Interviewer: The target is a bacterial HD/PDEase domain-containing protein: MKRSKALIEGGQTERLHATFHHRPYSVAVHSWNMVALLEVLNPGASLRLTKACLFHDVAERWVGDMPAPAKWWLTPDAGKAFGEVEARLKRDLMVDYEEGLNEVERQWLKAMDLLELCLFCGDELNLGNRDVDQIINVCHRLLAQDWVPKEVRDFVAHLQWERTPDKFDSEFEK

The starting binder is a nanobody, numbered sequentially along its chain: EVQLVESGGGLVQAGGSLRLSCVASGIIFSDTILAWYRQPPGNERDWVATIDGDTTYYADSVKGRFTVSRDNAKNTLYLQMNSLEPEDTATYYCWDWFYNIWGQGTLVTVSS

This is the structural model for those sequences.
């Protein structure tokens, strides 16, 4: 497979296909937005981290964006084999930049992935999409954890969407 | 139906150890993100540890003393707690990121 064609076409895969959303959401859009957020929040980010963000999801075209329920029904051995195929494809395409990241850089990569999804869903919520409420809530909870870079936690603290009741804490009070 | 059930809590002397378990039913713990939280008596629920694939994260207050792990074959999340202190007294909850569900909790009491 020609490498340039594979990398360009890898961006065409639709994301979040198991959840209703009004706007198109491709791997290319997601990846562009991750790098854009990285530029704003960590302008000193290494080139390797930037490329890791850009190519994070490129392999989904060939292994499929398996919906989370399908992944959960895999046996442990099958799930491990699936992850190894994804890693192999990234190495074959010479875009396995995640493997060279240090701990702080891996934290940044994960934070950009979650933040971008959260912001996409926040815009969907503003368009009236109530199917994304849970995704926003769990992304917010993860992004509040202490391992998340302070710049990201500060950014999230300033986000204002339609007020979602804090039913989350009330559901667990006993 | 998806459920998380914590176990392994109890009374332990300061300096002691406990291992908490969280068993999932109705789902298979594969590549999901899992976390431990705790709620000290009369206080808010605090984050303790997260596992995402093979990557683990810890709150500063437990780093070096607690270890989160999982056994996908047993569909179980673990929290190994060593060098326990009275301030570790809390109800401990496991949390699944995708379903946004919690277990009912298991009480850990550390006596001085």
């Amino acid at each position: 497979m020609k490498r340039s064609k594979a990398l360009i076409e890898g961006g065409q895969t639709e994301r979040l296909h198991a959840t209703f959303h009004h706007r198109p959401y491709s791997v290319a859009v997601h990846s562009w937005n991750m790098v854009a957020l990285l530029e704003v929040l960590n302008p000193g980010a290494s080139l390797r981290l930037t490329k890791a963000c850009l190519f994070h999801d490129v392999a989904e075209r060939w292994v499929g964006d398996m919906p989370a329920p399908a992944k959960w029904w895999l046996t442990p051995d099958a799930g491990k084999a699936f992850g190894e195929v994804e890693a192999r494809l990234k190495r074959d395409l010479m875009v396995d930049y995640e493997e060279g990241l240090n701990e702080v850089e891996r934290q940044w990569l994960k934070a950009m992935d979650l933040l971008e999804l959260c912001l996409f869903c926040g815009d969907e919520l503003n368009l009236g999409n109530r199917d994304v409420d849970q995704i926003i809530n769990v992304c917010h909870r993860l992004l509040a954890q202490d391992w998340v870079p302070k710049e990201v936690r500060d950014f999230v603290a300033h986000l204002q969407w339609e007020r979602t009741p804090d039913k989350f804490d009330s559901e667990f009070e006993k | 139906e998806v459920q998380l059930v914590e176990s392994g809590g109890g009374l332990v002397q300061a300096g002691g150890s406990l291992r908490l378990s969280c068993v999932a039913s109705g789902i298979i713990f594969s590549d999901t993100i899992l976390a431990w939280y705790r709620q000290p008596p009369g206080n808010e629920r605090d984050w303790v540890a997260t596992i995402d694939g093979d990557t683990t994260y810890y709150a500063d207050s437990v780093k070096g003393r607690f270890t989160v792990s999982r056994d996908n074959a047993k569909n179980t999340l673990y929290l190994q707690m060593n060098s326990l202190e009275p301030e570790d007294t809390a109800t401990y909850y496991c949390w699944d990121w995708f379903y946004n569900i919690w277990g009912q909790g298991t009480l850990v009491t550390v006596s001085s």

Designer: Every structure and binding outcome here is computed, not measured.

Interviewer: In the binder's CDR3, Trp97 rests against target Val138 and Leu142, while Tyr99 touches target Trp72 and hydrogen-bonds through its backbone to Gln134. What do p.Trp97Tyr and p.Tyr99Arg do to the predicted strength of the complex?

Designer: They strengthen it, making this mutant the running best. Tyr97 keeps both hydrophobic partners, and Arg99 still meets Trp72 but drops the hydrogen bond. Binder Asn72 and Phe98 also lose contacts. A smaller ring may fit the patch better, but neither replacement can be credited alone.

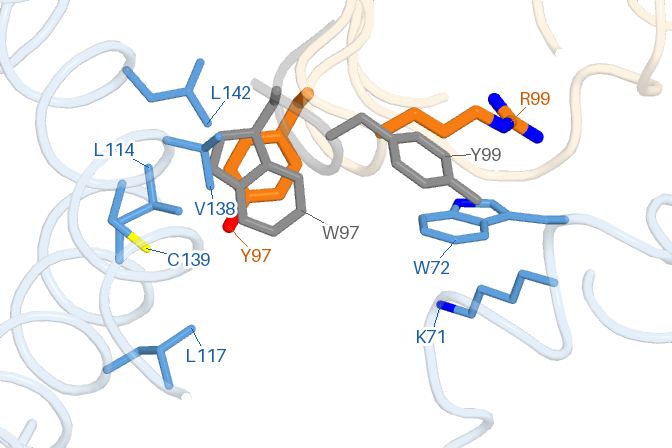
Replacements p.Trp97Tyr and p.Tyr99Arg near target Trp72, Val138 and Leu142, with old side chains gray, new ones orange and target residues blue. Throughout, dashed lines are the polar contacts of just the one model drawn; the text counts only contacts that most of the models share.

Interviewer: Tyr97 now lies against target Val138 and Leu142. Does p.Tyr97Phe enhance predicted binding?

Designer: Yes, and it becomes the running best. Phe97 retains both partners and adds target Cys139, though binder Asn100 stops nestling against Gln134. This nonpolar patch probably prefers a ring without a hydroxyl, which is costly to bury without a partner.

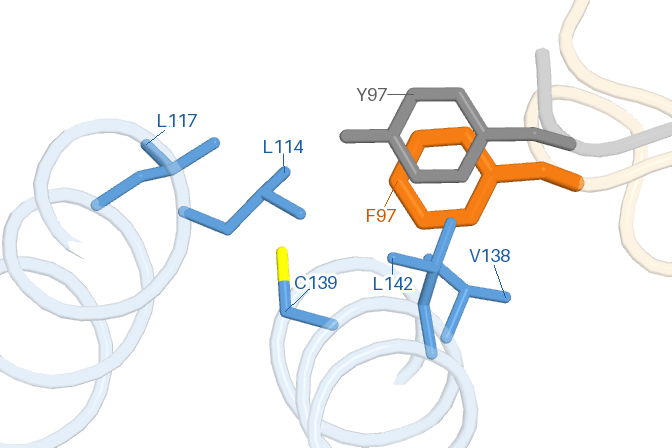
Replacement p.Tyr97Phe beside target Val138, Cys139 and Leu142.

Interviewer: Tyr57, in CDR2, leans on target Gln107 and Trp147. Does the p.Tyr57Phe mutant lose predicted affinity?

Designer: Yes, so Tyr57 stays. Phe57 touches the same two residues, leaving the loss unexplained by contacts. The hydroxyl may suit these more polar surroundings.

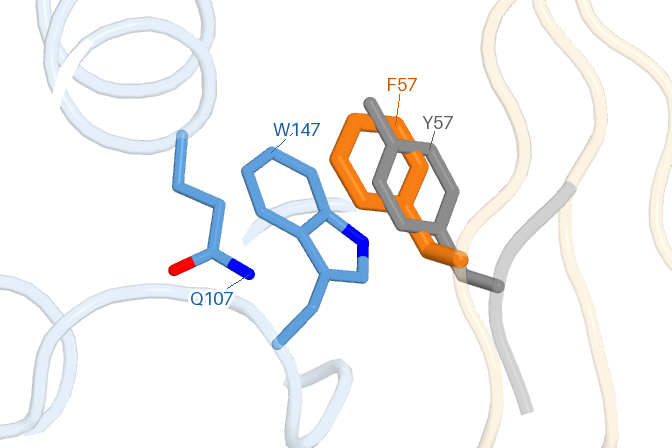
Replacement p.Tyr57Phe beside target Gln107 and Trp147.

Interviewer: Gly26 in CDR1 has no lasting target contact, Tyr57 meets Gln107 and Trp147, and Asn100 in CDR3 touches target Val138 and hydrogen-bonds to Gln134, Arg141 and Asp166. Are p.Gly26Ile, p.Tyr57Lys and p.Asn100Tyr together predicted to strengthen or weaken binding?

Designer: To weaken it greatly, and they are dropped. No reliable binding arrangement emerges. Losing the ring at 57, crowding position 100 or stiffening CDR1 could each contribute.

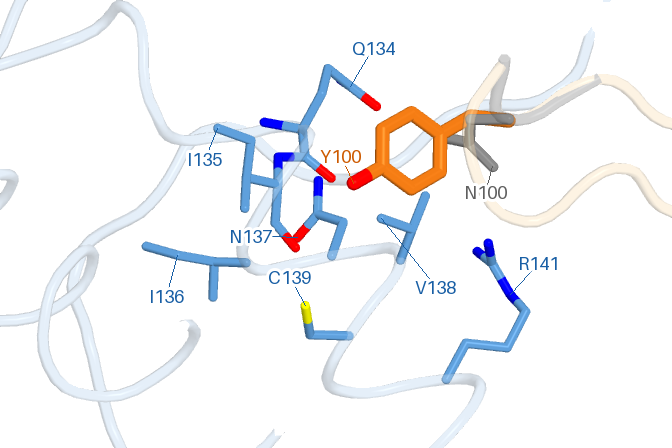
Replacement p.Asn100Tyr, overlaid on the earlier pose, near target Gln134, Val138 and Arg141.

Interviewer: In CDR1, Ile27 makes no consistent contact and Ser30 grazes target Lys71, Leu74, Thr75 and Pro76. Asn100 has its hydrogen bonds and Val138 contact. What do p.Ile27Thr, p.Ser30Ile and p.Asn100Leu do to the modelled strength of the complex?

Designer: They strengthen it, and all three enter the running best. Thr27 remains uninvolved, Ile30 reaches target Trp72, and Leu100 lies against Gln134. The binder shifts: its Arg45 hydrogen-bonds to the target's Ser170 backbone, and its Asp60 gains a backbone hydrogen bond with Asp146 despite their like charges. Binder Tyr37 and Trp47 lose hydrogen bonds to Gln145, and Tyr37 leaves Arg141. New hydrophobic contact may outweigh those losses, though no single replacement is isolated.

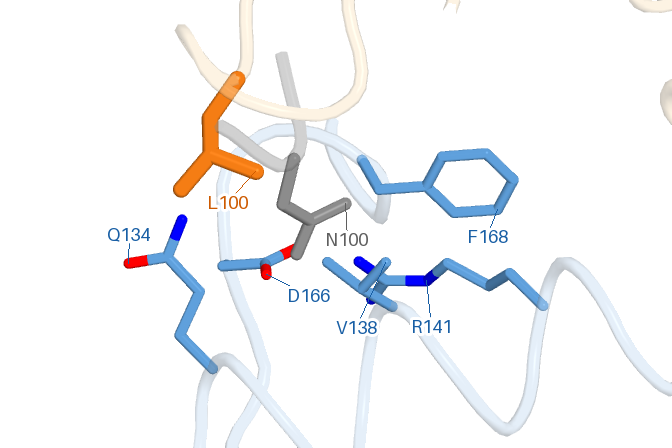
Replacement p.Asn100Leu near target Gln134, Val138, Arg141 and Asp166.

Interviewer: Asp52 in CDR2 forms a salt bridge with target Lys110, and Phe97 now sits against Leu142. Do p.Asp52Ser and p.Phe97Ser enhance predicted binding?

Designer: No, they reduce it sharply and are discarded. The complex cannot be modelled with confidence. Serine supplies neither a negative charge nor a broad nonpolar face, so either loss could be responsible.

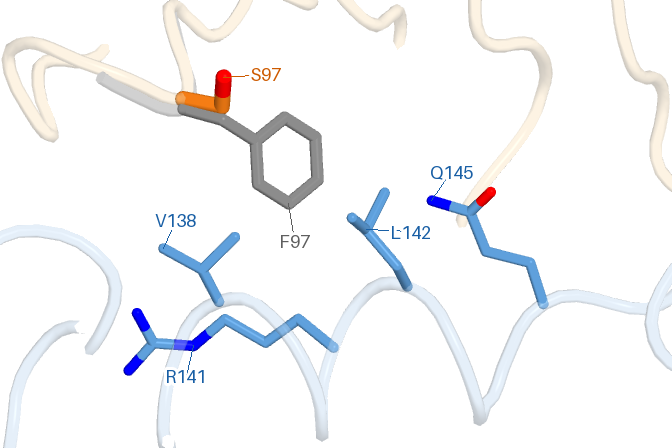
Replacement p.Phe97Ser, overlaid on the earlier pose, near target Val138 and Leu142.

Interviewer: In the running best, Tyr57 rests against target Trp147. Does the p.Tyr57Gly mutant lose predicted affinity?

Designer: Yes, a great deal, so tyrosine remains. There is no dependable docked structure. Glycine removes the whole side chain and may loosen the backbone, and this lone replacement suggests that covering Trp147 matters.

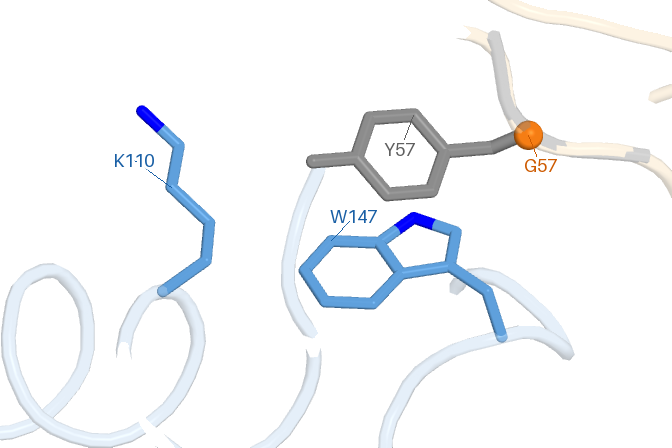
Replacement p.Tyr57Gly, overlaid on the earlier pose, near target Lys110 and Trp147.

Interviewer: Thr50 in CDR2 hydrogen-bonds to target Gln145, and Phe98 in CDR3 touches Trp72. Are p.Thr50Tyr and p.Phe98Tyr predicted to strengthen or weaken binding?

Designer: To weaken it severely, and neither is kept. The binder finds no convincing placement. I suspect position 50, where a large ring displaces a small hydrogen-bonding group, but this pair cannot establish that.

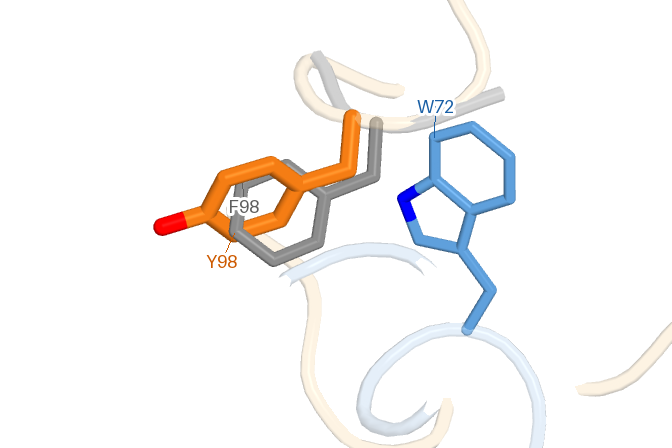
Replacement p.Phe98Tyr, overlaid on the earlier pose, beside target Trp72.

Interviewer: In CDR1, Ile28 brushes target Thr75, and Asp31 shares a backbone-to-backbone hydrogen bond with Leu74. What do p.Ile28Pro and p.Asp31Asn do to the predicted strength of the complex?

Designer: Nothing notable, so the running best stands. Pro28 has no persistent contact, and Asn31 keeps the bond. A main-chain interaction probably needs no particular charge on the side chain.

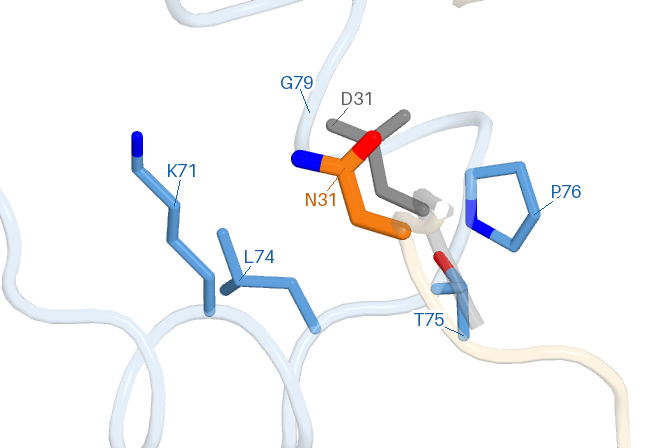
Replacement p.Asp31Asn near target Leu74, Thr75 and Pro76.

Interviewer: Thr50 bonds to target Gln145, while in CDR3 Trp95 lies against Lys167 and Phe168, and Phe97 against Leu142. Do p.Thr50Leu, p.Trp95Thr and p.Phe97Leu enhance predicted binding?

Designer: No, it falls steeply, and they are set aside. No trustworthy complex appears. A hydroxyl and two aromatic surfaces vanish together, and any of these could matter.

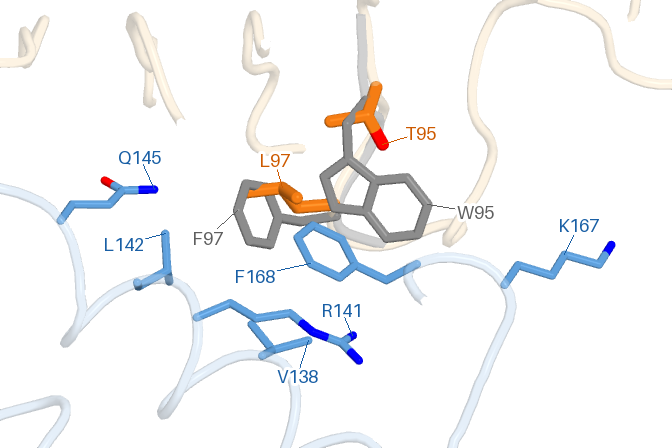
Replacements p.Phe97Leu and p.Trp95Thr, overlaid on the earlier pose, near target Leu142, Lys167 and Phe168.

Interviewer: Tyr57 covers target Trp147, and Phe97 covers Leu142. Does a mutant with p.Tyr57Lys and p.Phe97Val lose predicted affinity?

Designer: Yes, heavily, and it is not carried forward. Its placement on the target is uncertain. Both rings are gone, and lysine might also be repelled by nearby target Lys110.

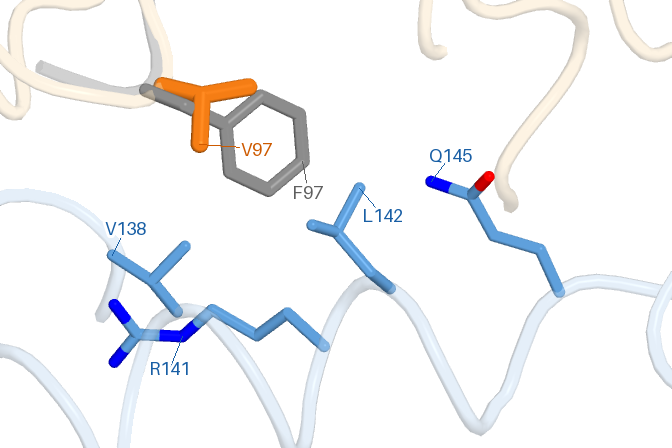
Replacement p.Phe97Val, overlaid on the earlier pose, near target Val138 and Leu142.

Interviewer: Phe29 in CDR1 skims target Leu74, Thr75 and Pro76, and Phe98 meets Trp72. Are p.Phe29Gly and p.Phe98Tyr predicted to strengthen or weaken binding?

Designer: Neither; it stays about the same, and the running best holds. Gly29 lightly touches target Lys71 and Trp72. Tyr98 keeps Trp72, adds Ala68 and makes a backbone hydrogen bond to Gln134. Tyrosine seems tolerated here, which points toward p.Thr50Tyr in the earlier pairing.

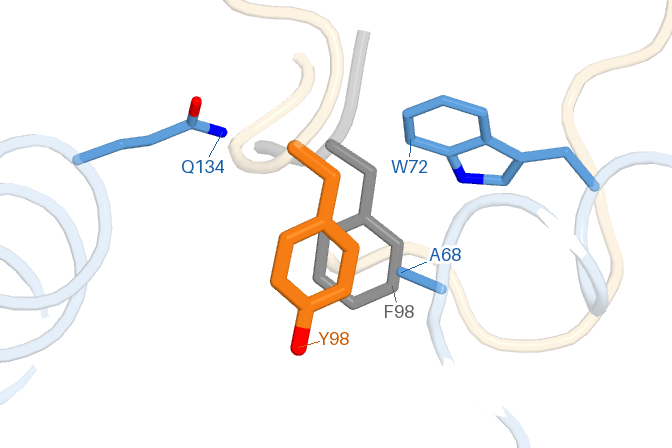
Replacement p.Phe98Tyr beside target Ala68, Trp72 and Gln134.

Interviewer: Ile30 and Phe98 both press against target Trp72. What do p.Ile30Val and p.Phe98Tyr do to the modelled strength of the complex?

Designer: Little changes, and they are not adopted. Val30 only grazes Trp72 and Leu74. Tyr98 contacts target Ala68, Trp72 and Val138, again with the backbone bond to Gln134. The two effects may cancel, or both may be small.

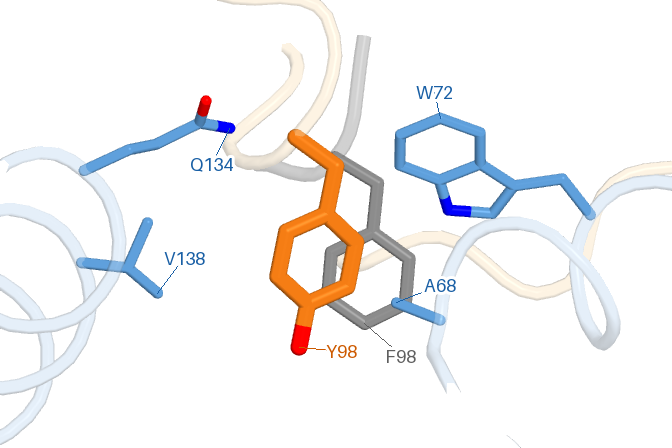
Replacement p.Phe98Tyr among target Ala68, Trp72, Gln134 and Val138.

Interviewer: Tyr58 in CDR2 brushes target Asp146, Phe97 meets Leu142, and Phe98 meets Trp72. Do p.Tyr58Phe, p.Phe97Ile and p.Phe98Tyr enhance predicted binding?

Designer: No, they greatly reduce it and are left behind. Phe58 has no regular contact. Ile97 touches Leu142 and Arg141, with a backbone bond to the latter, while Tyr98 keeps its previous mutant's partners. Binder Trp95 and Leu100 gain contacts, but Arg45 and Asp60 lose their hydrogen bonds. Since Tyr98 is tolerated elsewhere, the missing ring at 97 is a plausible cause, though position 58 could contribute.

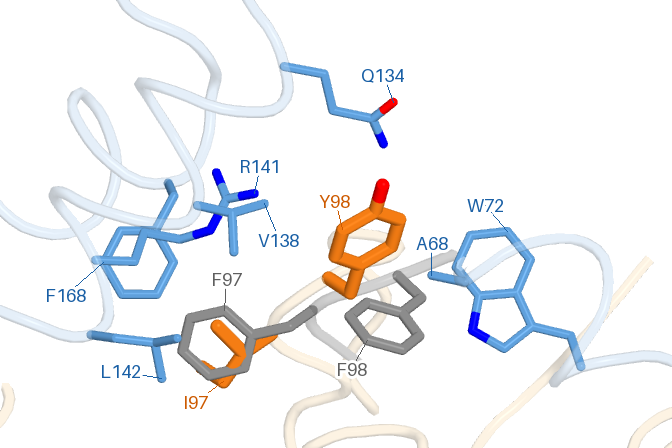
Replacements p.Phe97Ile and p.Phe98Tyr near target Trp72, Gln134, Arg141 and Leu142.

Interviewer: Ile30 rests against target Trp72, and Tyr57 against Trp147. Does a mutant with p.Ile30Trp and p.Tyr57Thr lose predicted affinity?

Designer: Yes, by a wide margin, so both are dropped. The model gives no credible arrangement. Losing the ring at 57 may be enough, as with glycine, although tryptophan could also crowd position 30.

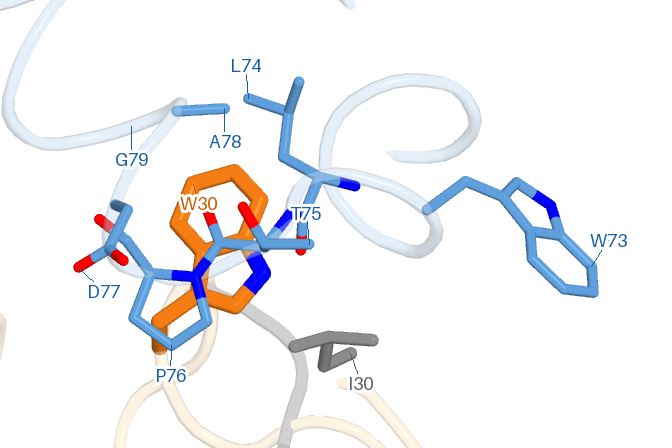
Replacement p.Ile30Trp, overlaid on the earlier pose, near target Trp73, Leu74, Thr75 and Pro76.

Interviewer: Phe97 contacts target Leu142, and Leu100 contacts Gln134. Are p.Phe97Trp and p.Leu100Asp predicted to strengthen or weaken binding?

Designer: To weaken it substantially, leaving the running best unchanged. Trp97 touches Val138 and Leu142. Asp100 touches Gln134 and Val138 and forms a salt bridge with Arg141, but sits near the target's negative Asp166. The binder shifts, Tyr37 trades Phe168 for Arg141 and Gln145, and Arg45 and Asp60 lose their hydrogen bonds. Repulsion or the bulkier ring may outweigh the salt bridge.

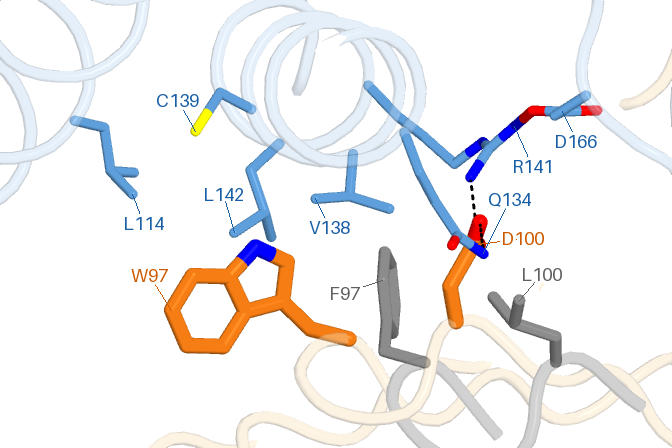
Replacements p.Phe97Trp and p.Leu100Asp near target Val138, Arg141, Leu142 and Asp166.

Interviewer: Thr50 hydrogen-bonds to target Gln145. What does p.Thr50Phe alone do to the predicted strength of the complex?

Designer: It weakens it greatly, so threonine stays. Phe50 touches target Leu142, Gln145 and Trp147 but loses the hydrogen bond. Binder Tyr57 gains contact with Lys110, while Arg45 loses its bond to Ser170. The site probably needs something small and polar, consistent with the tyrosine and leucine mutants.

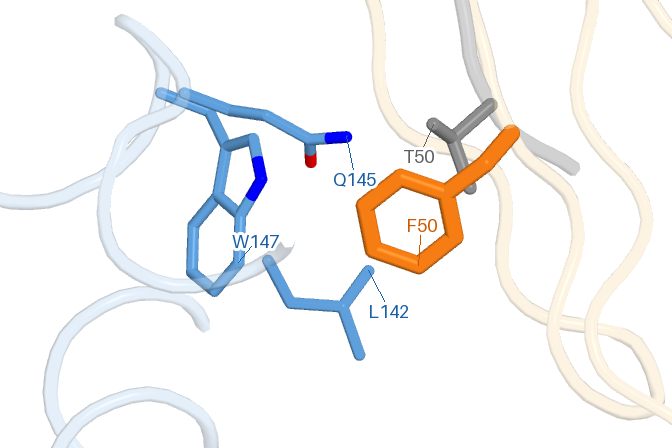
Replacement p.Thr50Phe beside target Leu142, Gln145 and Trp147.

Interviewer: Which design comes out best overall?

Designer: The one carrying p.Ile27Thr, p.Ser30Ile, p.Trp97Phe, p.Tyr99Arg and p.Asn100Leu, confidently modelled and predicted to bind far better than the start: EVQLVESGGGLVQAGGSLRLSCVASGTIFIDTILAWYRQPPGNERDWVATIDGDTTYYADSVKGRFTVSRDNAKNTLYLQMNSLEPEDTATYYCWDFFRLIWGQGTLVTVSS

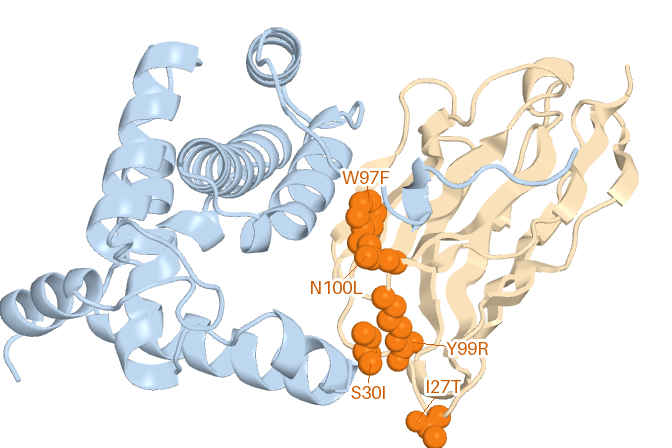
The final complex, with the target pale blue, the binder pale orange and side chains that differ from the start as orange spheres.

Interviewer: What does this target want from a binder?

Designer: The predictions favor phenylalanine at binder position 97 against target Leu142, tyrosine at 57 against Trp147, and small, polar threonine at 50 bonding to Gln145. Single replacements support those three choices.

Less directly, they favor an aliphatic residue at 30 and phenylalanine or tyrosine at 98 around target Trp72, leucine at 100 beside Gln134, tryptophan at 95 against Lys167 and Phe168, and aspartate at 52 facing Lys110. The modelled framework also carries the interface, with binder Trp47 against target residues 145 to 147, and Tyr37, Arg45, Tyr93 and Trp102 around Phe168 and Phe172. Binder positions 28, 29 and 31 appear forgiving.

The predictions argue against bulk at 50, against removing the ring or hydroxyl at 57 and, from combined replacements only, against nonaromatic residues at 97 or a negative charge at 100. Extra contacts alone do not ensure stronger predicted binding.